Interviewer: The target is uroporphyrin-III C-methyltransferase from Alphaproteobacteria: MAKQFDIDIARVHDEASDTDRTRLLVDRIWPRGIPKADLGHDDWIKDIAPTTELRKWFDHDPDKWREFRNRYLQELADNTDAVDRCLAWCRAGPVTLLFAAKDRDHNQAVVLRDYLKQRLKGSKS

The starting nanobody, numbered sequentially along its chain, is: QVQLVETGGGLVQPGGSLRLSCTASGFTISGYFATWYRQAPGKQRELVAVINADGSRSNYTDSVRGRFTISRDNTKNMVYLQMNSLKPEDTAVYYCNVDSMGSWGQGTQVTVSS

Folding the sequences together gives this model.
């Protein structure tokens, strides 16, 4: 299969660069200061986000990044319904995963993008 | 018992139209995303369309974009696929799914042939 799946990530405050992309919010809590009408998201998949316990434990601490990534990957492996919802959108077309965290390198969307890409490479559509 | 039943398939000439229906019983579809898949003989099942829980957003694979429309009526517990400008390549058994249910119904056969 020669098809490549197009998944990127962006902060909720970034300007949208392409109106043809599906925009999926992957935070559990709605981003502060953004009215729902203004985000331009196609779906809010809050159940895909890390559990509240994992998010609070991580508390945006880069020193905890490696363990956070491992724990979140385990949560994703056990979260079939939310993952399948994300995958359905990804199979239909290009997707941007939206996140609110200020740290662009250490957040759940980074992990989720990699996980979804891996799942799609092993997938027989 | 939780069940999804697809109807509305049939034989149609190229350029024709069909409307598929998906009736859910044993559970309420509101709150769940829905999909249509299809499987042609000798091919793997492929996604056709996806729609979010309240029906406000949807997307389609490139092969059907502009020709097919997914919709839903949560008050009737139904999901629909309007298929226009049908081509022989659309010949397949069509299946709906709601919230990634693990079992598939029998589907509905669509045959596009002159």
């Amino acid at each position: 299969m020669a098809k490549q799946f197009d998944i990127d990530i962006a902060r909720v405050h970034d300007e949208a660069s392409d109106t043809d992309r599906t925009r999926l919010l992957v935070d559990r809590i709605w981003p502060r200061g953004i009215p729902k009408a203004d985000l331009g998201h196609d779906d809010w998949i809050k159940d895909i986000a890390p559990t509240t316990e994992l998010r609070k434990w991580f508390d945006h601490d880069p020193d905890k990044w490696r363990e956070f990534r491992n724990r979140y990957l385990q949560e994703l492996a056990d979260n079939t319904d939310a993952v399948d919802r994300c995958l359905a959108w990804c199979r239909a077309g290009p997707v941007t995963l939206l996140f609110a965290a200020k740290d662009r390198d250490h957040n759940q969307a980074v992990v989720l993008r990699d996980y979804l890409k891996q799942r799609l490479k092993g997938s027989k559509s | 018992q939780v069940q999804l039943v697809e109807t509305g398939g049939g034989l149609v000439q190229p350029g024709g139209s069909l409307r598929l229906s998906c009736t859910a019983s044993g559970f309420t579809i509101s709150g769940y995303f829905a999909t249509w898949y299809r499987q042609a003989p000798g091919k793997q099942r492929e996604l056709v369309a996806v729609i979010n829980a309240d029906g406000s957003r949807s997307n389609y694979t490139d092969s059907v974009r502009g020709r097919f429309t997914i919709s839903r009526d949560n008050t009737k517990n139904m999901v629909y696929l309007q298929m226009n400008s049908l081509k022989p390549e659309d010949t397949a058994v069509y299946y709906c799914n709601v919230d990634s249910m693990g079992s598939w119904g029998q589907g509905t056969q669509v045959t596009v042939s002159s």

Designer: The structures are computed rather than measured, so every effect on binding is a prediction.

Interviewer: What does Phe33Trp/Asp54Ser/Ser58Ala do to the nanobody?

Designer: Predicted binding is much stronger, making this the incumbent. In CDR1, Phe33 lies against the target's helical Arg85 and Ala88; the broader tryptophan also reaches Asp84. In CDR2, position 54 makes no lasting contact and 58 only grazes target Trp89, before and after. The larger ring plausibly helps, but no mutation is isolated.

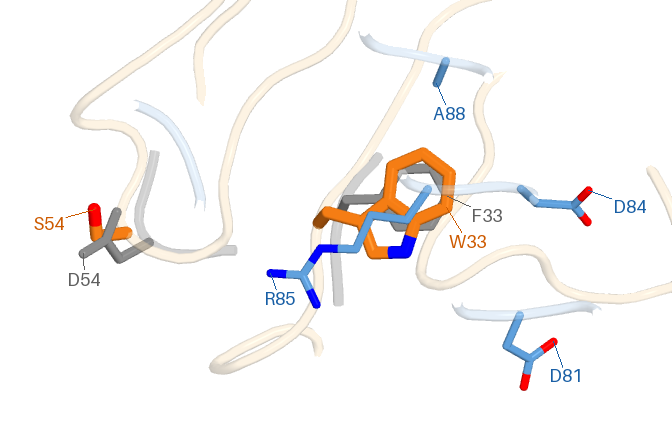
Phe33Trp and Asp54Ser with target Asp81, Asp84, Arg85 and Ala88, showing old side chains in gray, new in orange and the target in blue. In every panel, a dashed line is a polar contact in that particular model; the discussion ignores those that don't recur across predictions.

Interviewer: What about Ala58Val/Asn59Ser in CDR2?

Designer: The modelled interface deteriorates sharply, leaving no reliable pose. The incumbent's Asn59 hydrogen-bonds to target Thr22 and rests on Trp89 and Ala92. Serine may be too short for that, though valine could also disturb the loop.

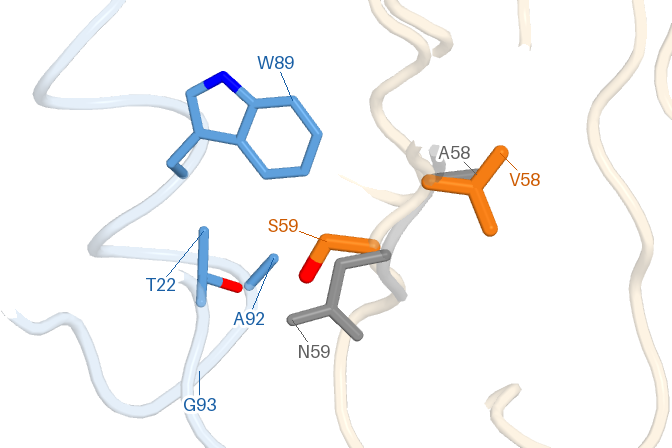
Asn59Ser and Ala58Val overlaid on the earlier pose, near target Thr22, Trp89 and Ala92.

Interviewer: And Trp33Tyr/Asn52Phe/Arg57Tyr?

Designer: Predicted binding is far weaker, and the placement is uncertain. Besides shrinking ring 33, this removes two CDR2 groups that hold the target's loop residue Asp42: Asn52 hydrogen-bonds to its backbone and Arg57 forms a salt bridge with it. Aromatics probably suit that acidic spot poorly.

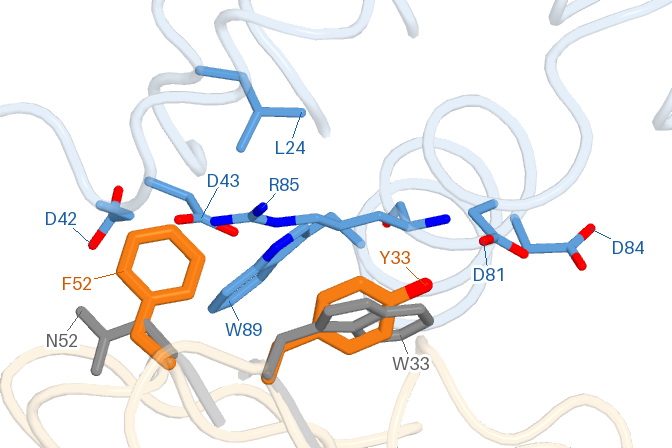
Trp33Tyr and Asn52Phe overlaid on the earlier pose, near target Asp42, Asp84, Arg85 and Trp89.

Interviewer: How does Thr35Glu/Arg57Lys/Ser100Tyr fare?

Designer: The modelled interface deteriorates badly, with no dependable pose. Thr35 in CDR1 skims target Ala88, and Ser100 in CDR3 skims Asp81, Asp84 and Arg85. Lysine preserves the charge at 57, so I suspect the glutamate or the bulky tyrosine.

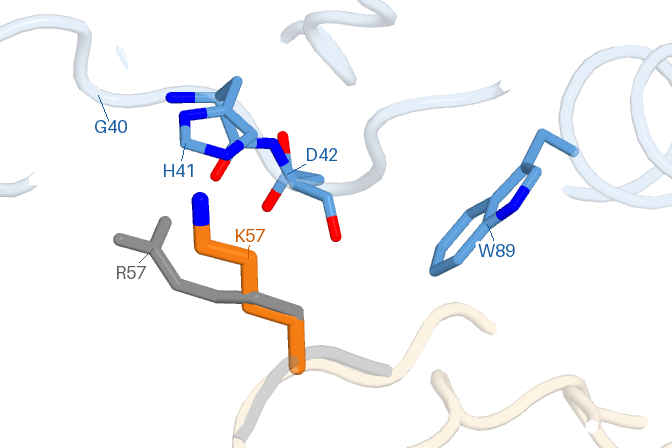
Arg57Lys overlaid on the earlier pose, near target His41, Asp42 and Trp89.

Interviewer: What happens with Tyr32Lys/Arg57Lys?

Designer: Predicted binding is much stronger, and this becomes the incumbent. Lys57 gives up arginine's salt bridge but packs against target Thr22, Asp42 and Trp89, while the nanobody's Asn52 also gains contact with Trp89. The slimmer side chain may let CDR2 settle closer. Neither residue at CDR1 position 32 makes steady contact, though an indirect contribution remains possible.

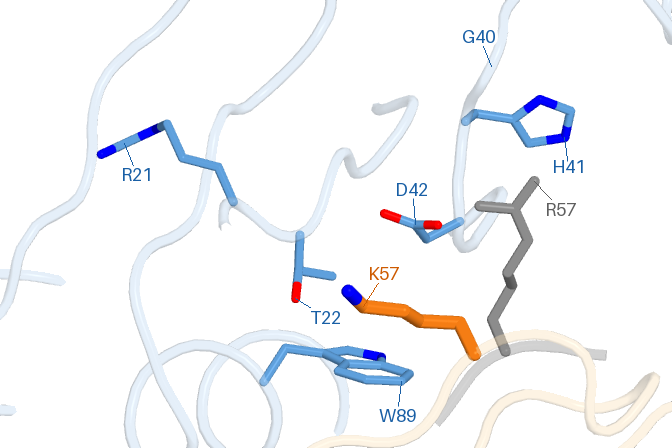
Arg57Lys with target Thr22, Asp42 and Trp89.

Interviewer: Where does Asn59Val/Ser100Gly lead?

Designer: To far weaker predicted binding and no credible pose. Asn59 now hydrogen-bonds to the backbone of target Ala92 and packs against it and Trp89. Valine's side chain cannot make that bond, which may matter more than Ser100's faint contacts.

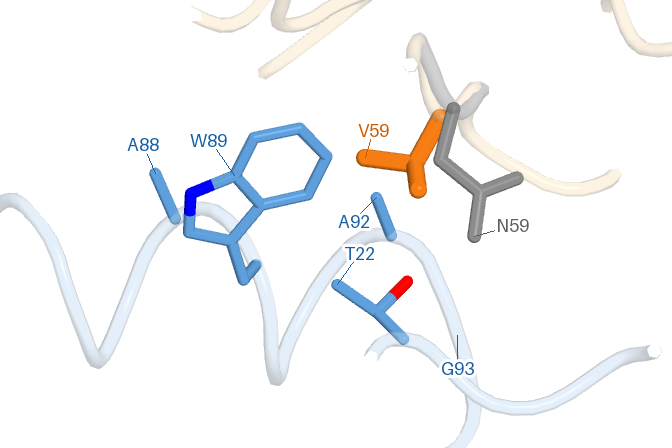
Asn59Val overlaid on the earlier pose, near target Thr22, Trp89 and Ala92.

Interviewer: And Thr35Ile/Ser100Gln?

Designer: The modelled interface deteriorates greatly, and the pose is unreliable. Both mutations enlarge residues that just brush the target helix, Thr35 at Ala88 and Ser100 at Asp81 and Asp84. Crowding is possible, but unproven.

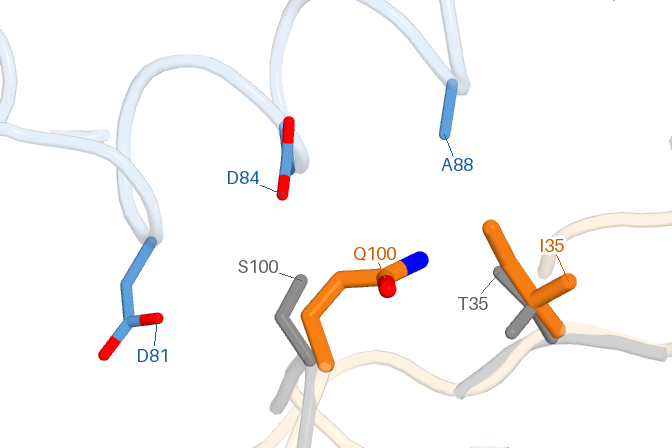
Ser100Gln and Thr35Ile with target Asp81, Asp84 and Ala88.

Interviewer: What comes of Ala58Pro/Asp99Ala/Ser100Gly?

Designer: Predicted binding is much weaker. Positions 58 and 100 lose their light contacts, CDR3 position 99 has no stable one either way, and the nanobody's Val50 leaves target Ala88. Proline may distort CDR2, but these small changes hardly explain the drop.

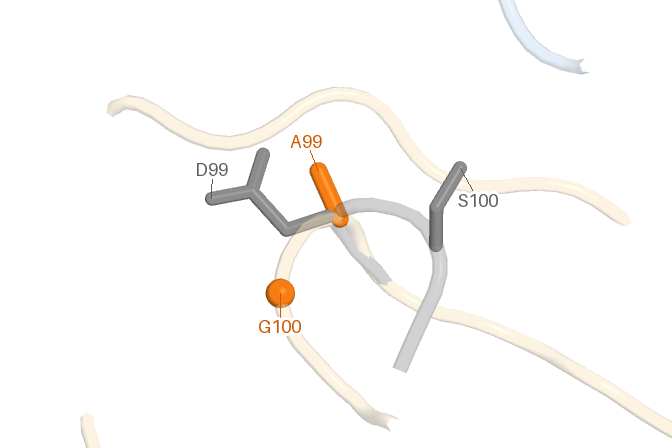
Ser100Gly and Asp99Ala, with the old binder overlaid on the new pose and no target residue close enough to draw.

Interviewer: What about Trp33Asp/Lys57Pro?

Designer: The modelled interface deteriorates severely, without a trustworthy pose. Aspartate replaces the ring covering target Asp84, Arg85 and Ala88 with a small negative group near an acidic patch. Proline removes the long chain lying against Thr22, Asp42 and Trp89. Either could be costly.

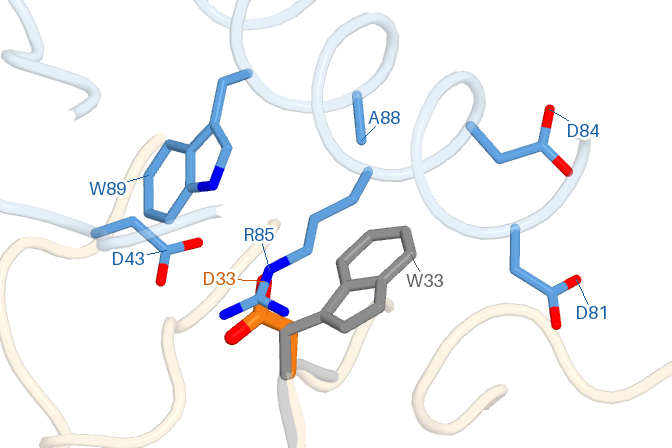
Trp33Asp overlaid on the earlier pose, near target Asp84, Arg85 and Ala88.

Interviewer: How does Thr35Val/Ser100Gly compare?

Designer: Predicted binding is essentially unchanged, so the incumbent stays. Val35 loses threonine's glancing contact with target Ala88, Gly100 grazes only Asp81, and the nanobody's Trp33 slips off Asp84. Valine is about threonine's size, which may be why it is tolerated.

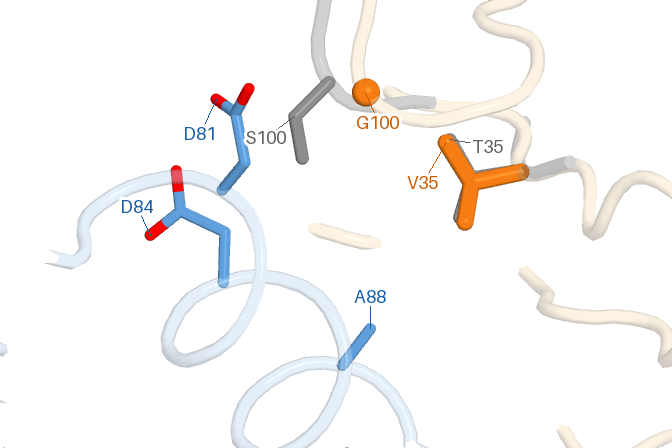
Ser100Gly and Thr35Val with target Asp81, Asp84 and Ala88.

Interviewer: And Asp99Thr/Ser100Tyr in CDR3?

Designer: The modelled interface deteriorates markedly. Yet contacts grow: Thr99 brushes target Asp81, and Tyr100 makes a backbone hydrogen bond to Asp81 and packs against Asp84, where serine hardly reaches. The contacts don't account for this outcome.

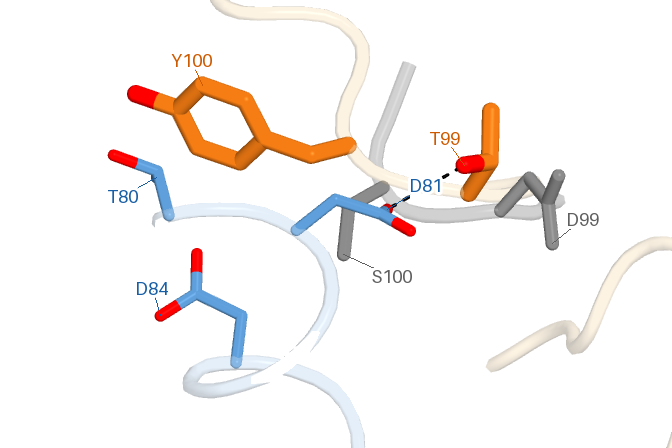
Ser100Tyr and Asp99Thr with target Thr80, Asp81 and Asp84.

Interviewer: What does Asn52Thr/Asn59Arg do?

Designer: Predicted binding is weaker. Thr52 packs against target Asp43 and Trp89 but loses the bond to Asp42's backbone. Arg59 keeps Trp89 and trades Ala92 for a hydrogen bond to Thr22 and a salt bridge with Asp42. The nanobody's Lys57 also pairs with Asp42, leaving Trp89, and its Asp99 sits near the like-charged target Asp81. The new salt bridges apparently cannot offset those costs.

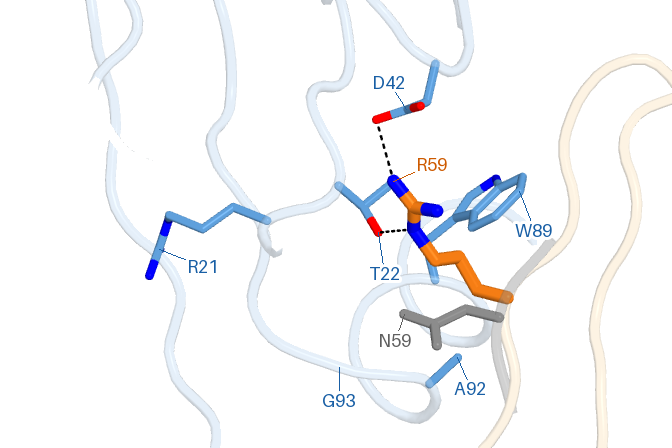
Asn59Arg with target Thr22, Asp42, Trp89 and Ala92.

Interviewer: What about Asn59Trp/Ser100Arg?

Designer: The modelled interface deteriorates steeply, with no convincing pose. Tryptophan probably cannot reproduce Asn59's compact fit against target Trp89 and Ala92. Arginine looks complementary to Asp81 and Asp84, but may be too large for position 100.

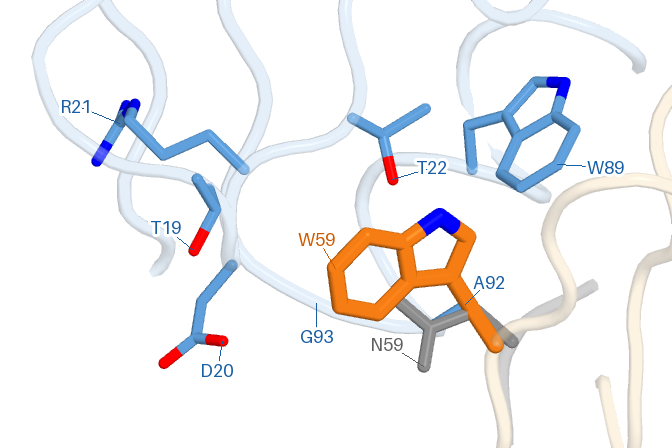
Asn59Trp with target Thr22, Trp89 and Ala92.

Interviewer: How does Val50Thr/Asn52Gln fare?

Designer: Predicted binding is far weaker, and the nanobody cannot be placed reliably. Val50 in CDR2 offers a nonpolar surface to target Ala88 and Trp89, where a hydroxyl may be unwelcome. Glutamine's extra carbon could misplace the amide that bonds to Asp42's backbone.

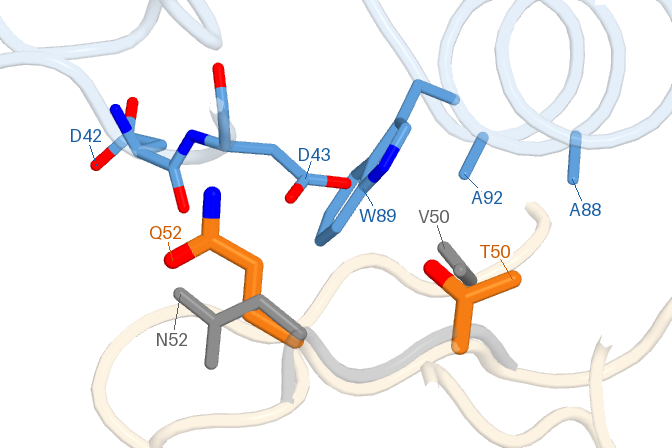
Asn52Gln and Val50Thr overlaid on the earlier pose, near target Asp42, Ala88 and Trp89.

Interviewer: And Thr35Asn/Val50Thr/Asn52Gln?

Designer: Again the modelled interface deteriorates heavily, with the pose unresolved. Putting an amide at 35, beside target Ala88, does not rescue the previous pair, and its own effect cannot be separated.

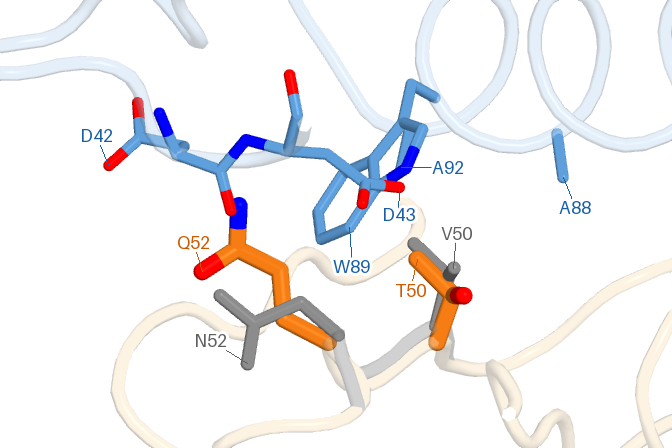
Val50Thr and Asn52Gln overlaid on the earlier pose, near target Asp42, Ala88 and Trp89.

Interviewer: What happens with Ser100Gly/Gly102Lys in CDR3?

Designer: Predicted binding is stronger, giving a new incumbent. Gly102 has no steady contact, whereas lysine forms a salt bridge with target Asp81. Gly100 drops serine's faint contacts, the nanobody's Trp33 leaves Asp84, and its framework Leu47 leaves Arg91 and Ala92. The salt bridge is the likeliest benefit, since no earlier mutant with Ser100Gly improves, though glycine may help position it.

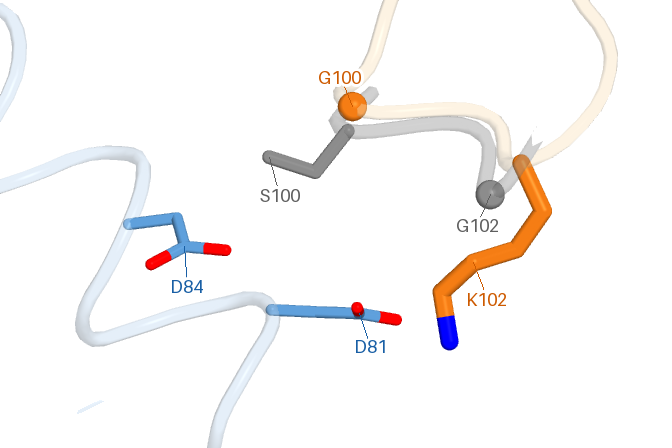
Ser100Gly and Gly102Lys with target Asp81 and Asp84.

Interviewer: Which design comes out best overall?

Designer: That one, with a confident modelled interface and much stronger predicted binding than the start. It carries Tyr32Lys/Phe33Trp/Asp54Ser/Arg57Lys/Ser58Ala/Ser100Gly/Gly102Lys: QVQLVETGGGLVQPGGSLRLSCTASGFTISGKWATWYRQAPGKQRELVAVINASGSKANYTDSVRGRFTISRDNTKNMVYLQMNSLKPEDTAVYYCNVDGMKSWGQGTQVTVSS

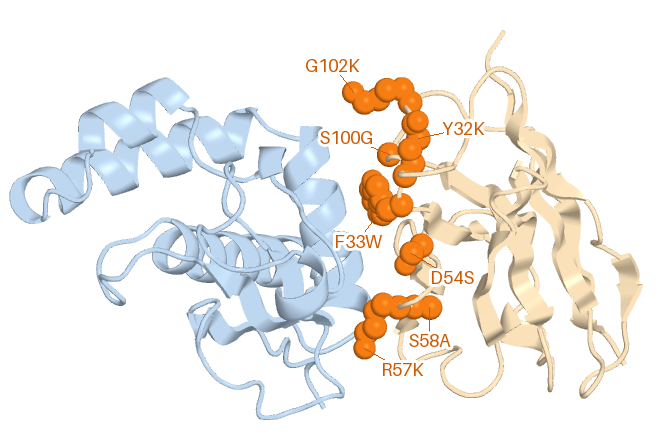
The whole final complex, with the target pale blue, the binder pale orange and side chains that differ from the start as orange spheres.

Interviewer: What does this target want from a binder?

Designer: The predictions favor covering its helix with the nanobody's aromatic Trp33 at Arg85 and Ala88, nonpolar Leu47 at Ala88, and Val50 at Ala88 and Trp89. They favor short amides at 52 and 59, bonding to the backbones of target Asp42 and Ala92. Lysine suits 57, lying across target Thr22, Asp42 and Trp89, and 102, pairing with Asp81. From the framework, Asp62 pairs with target Lys3, and Arg65 bonds to Ala92's backbone.

They disfavor mutants that enlarge 35 or 100, put proline at 57 or 58, make 50 polar, or replace either asparagine, although those mutations all come in combinations. Extra contacts alone do not ensure stronger predicted binding.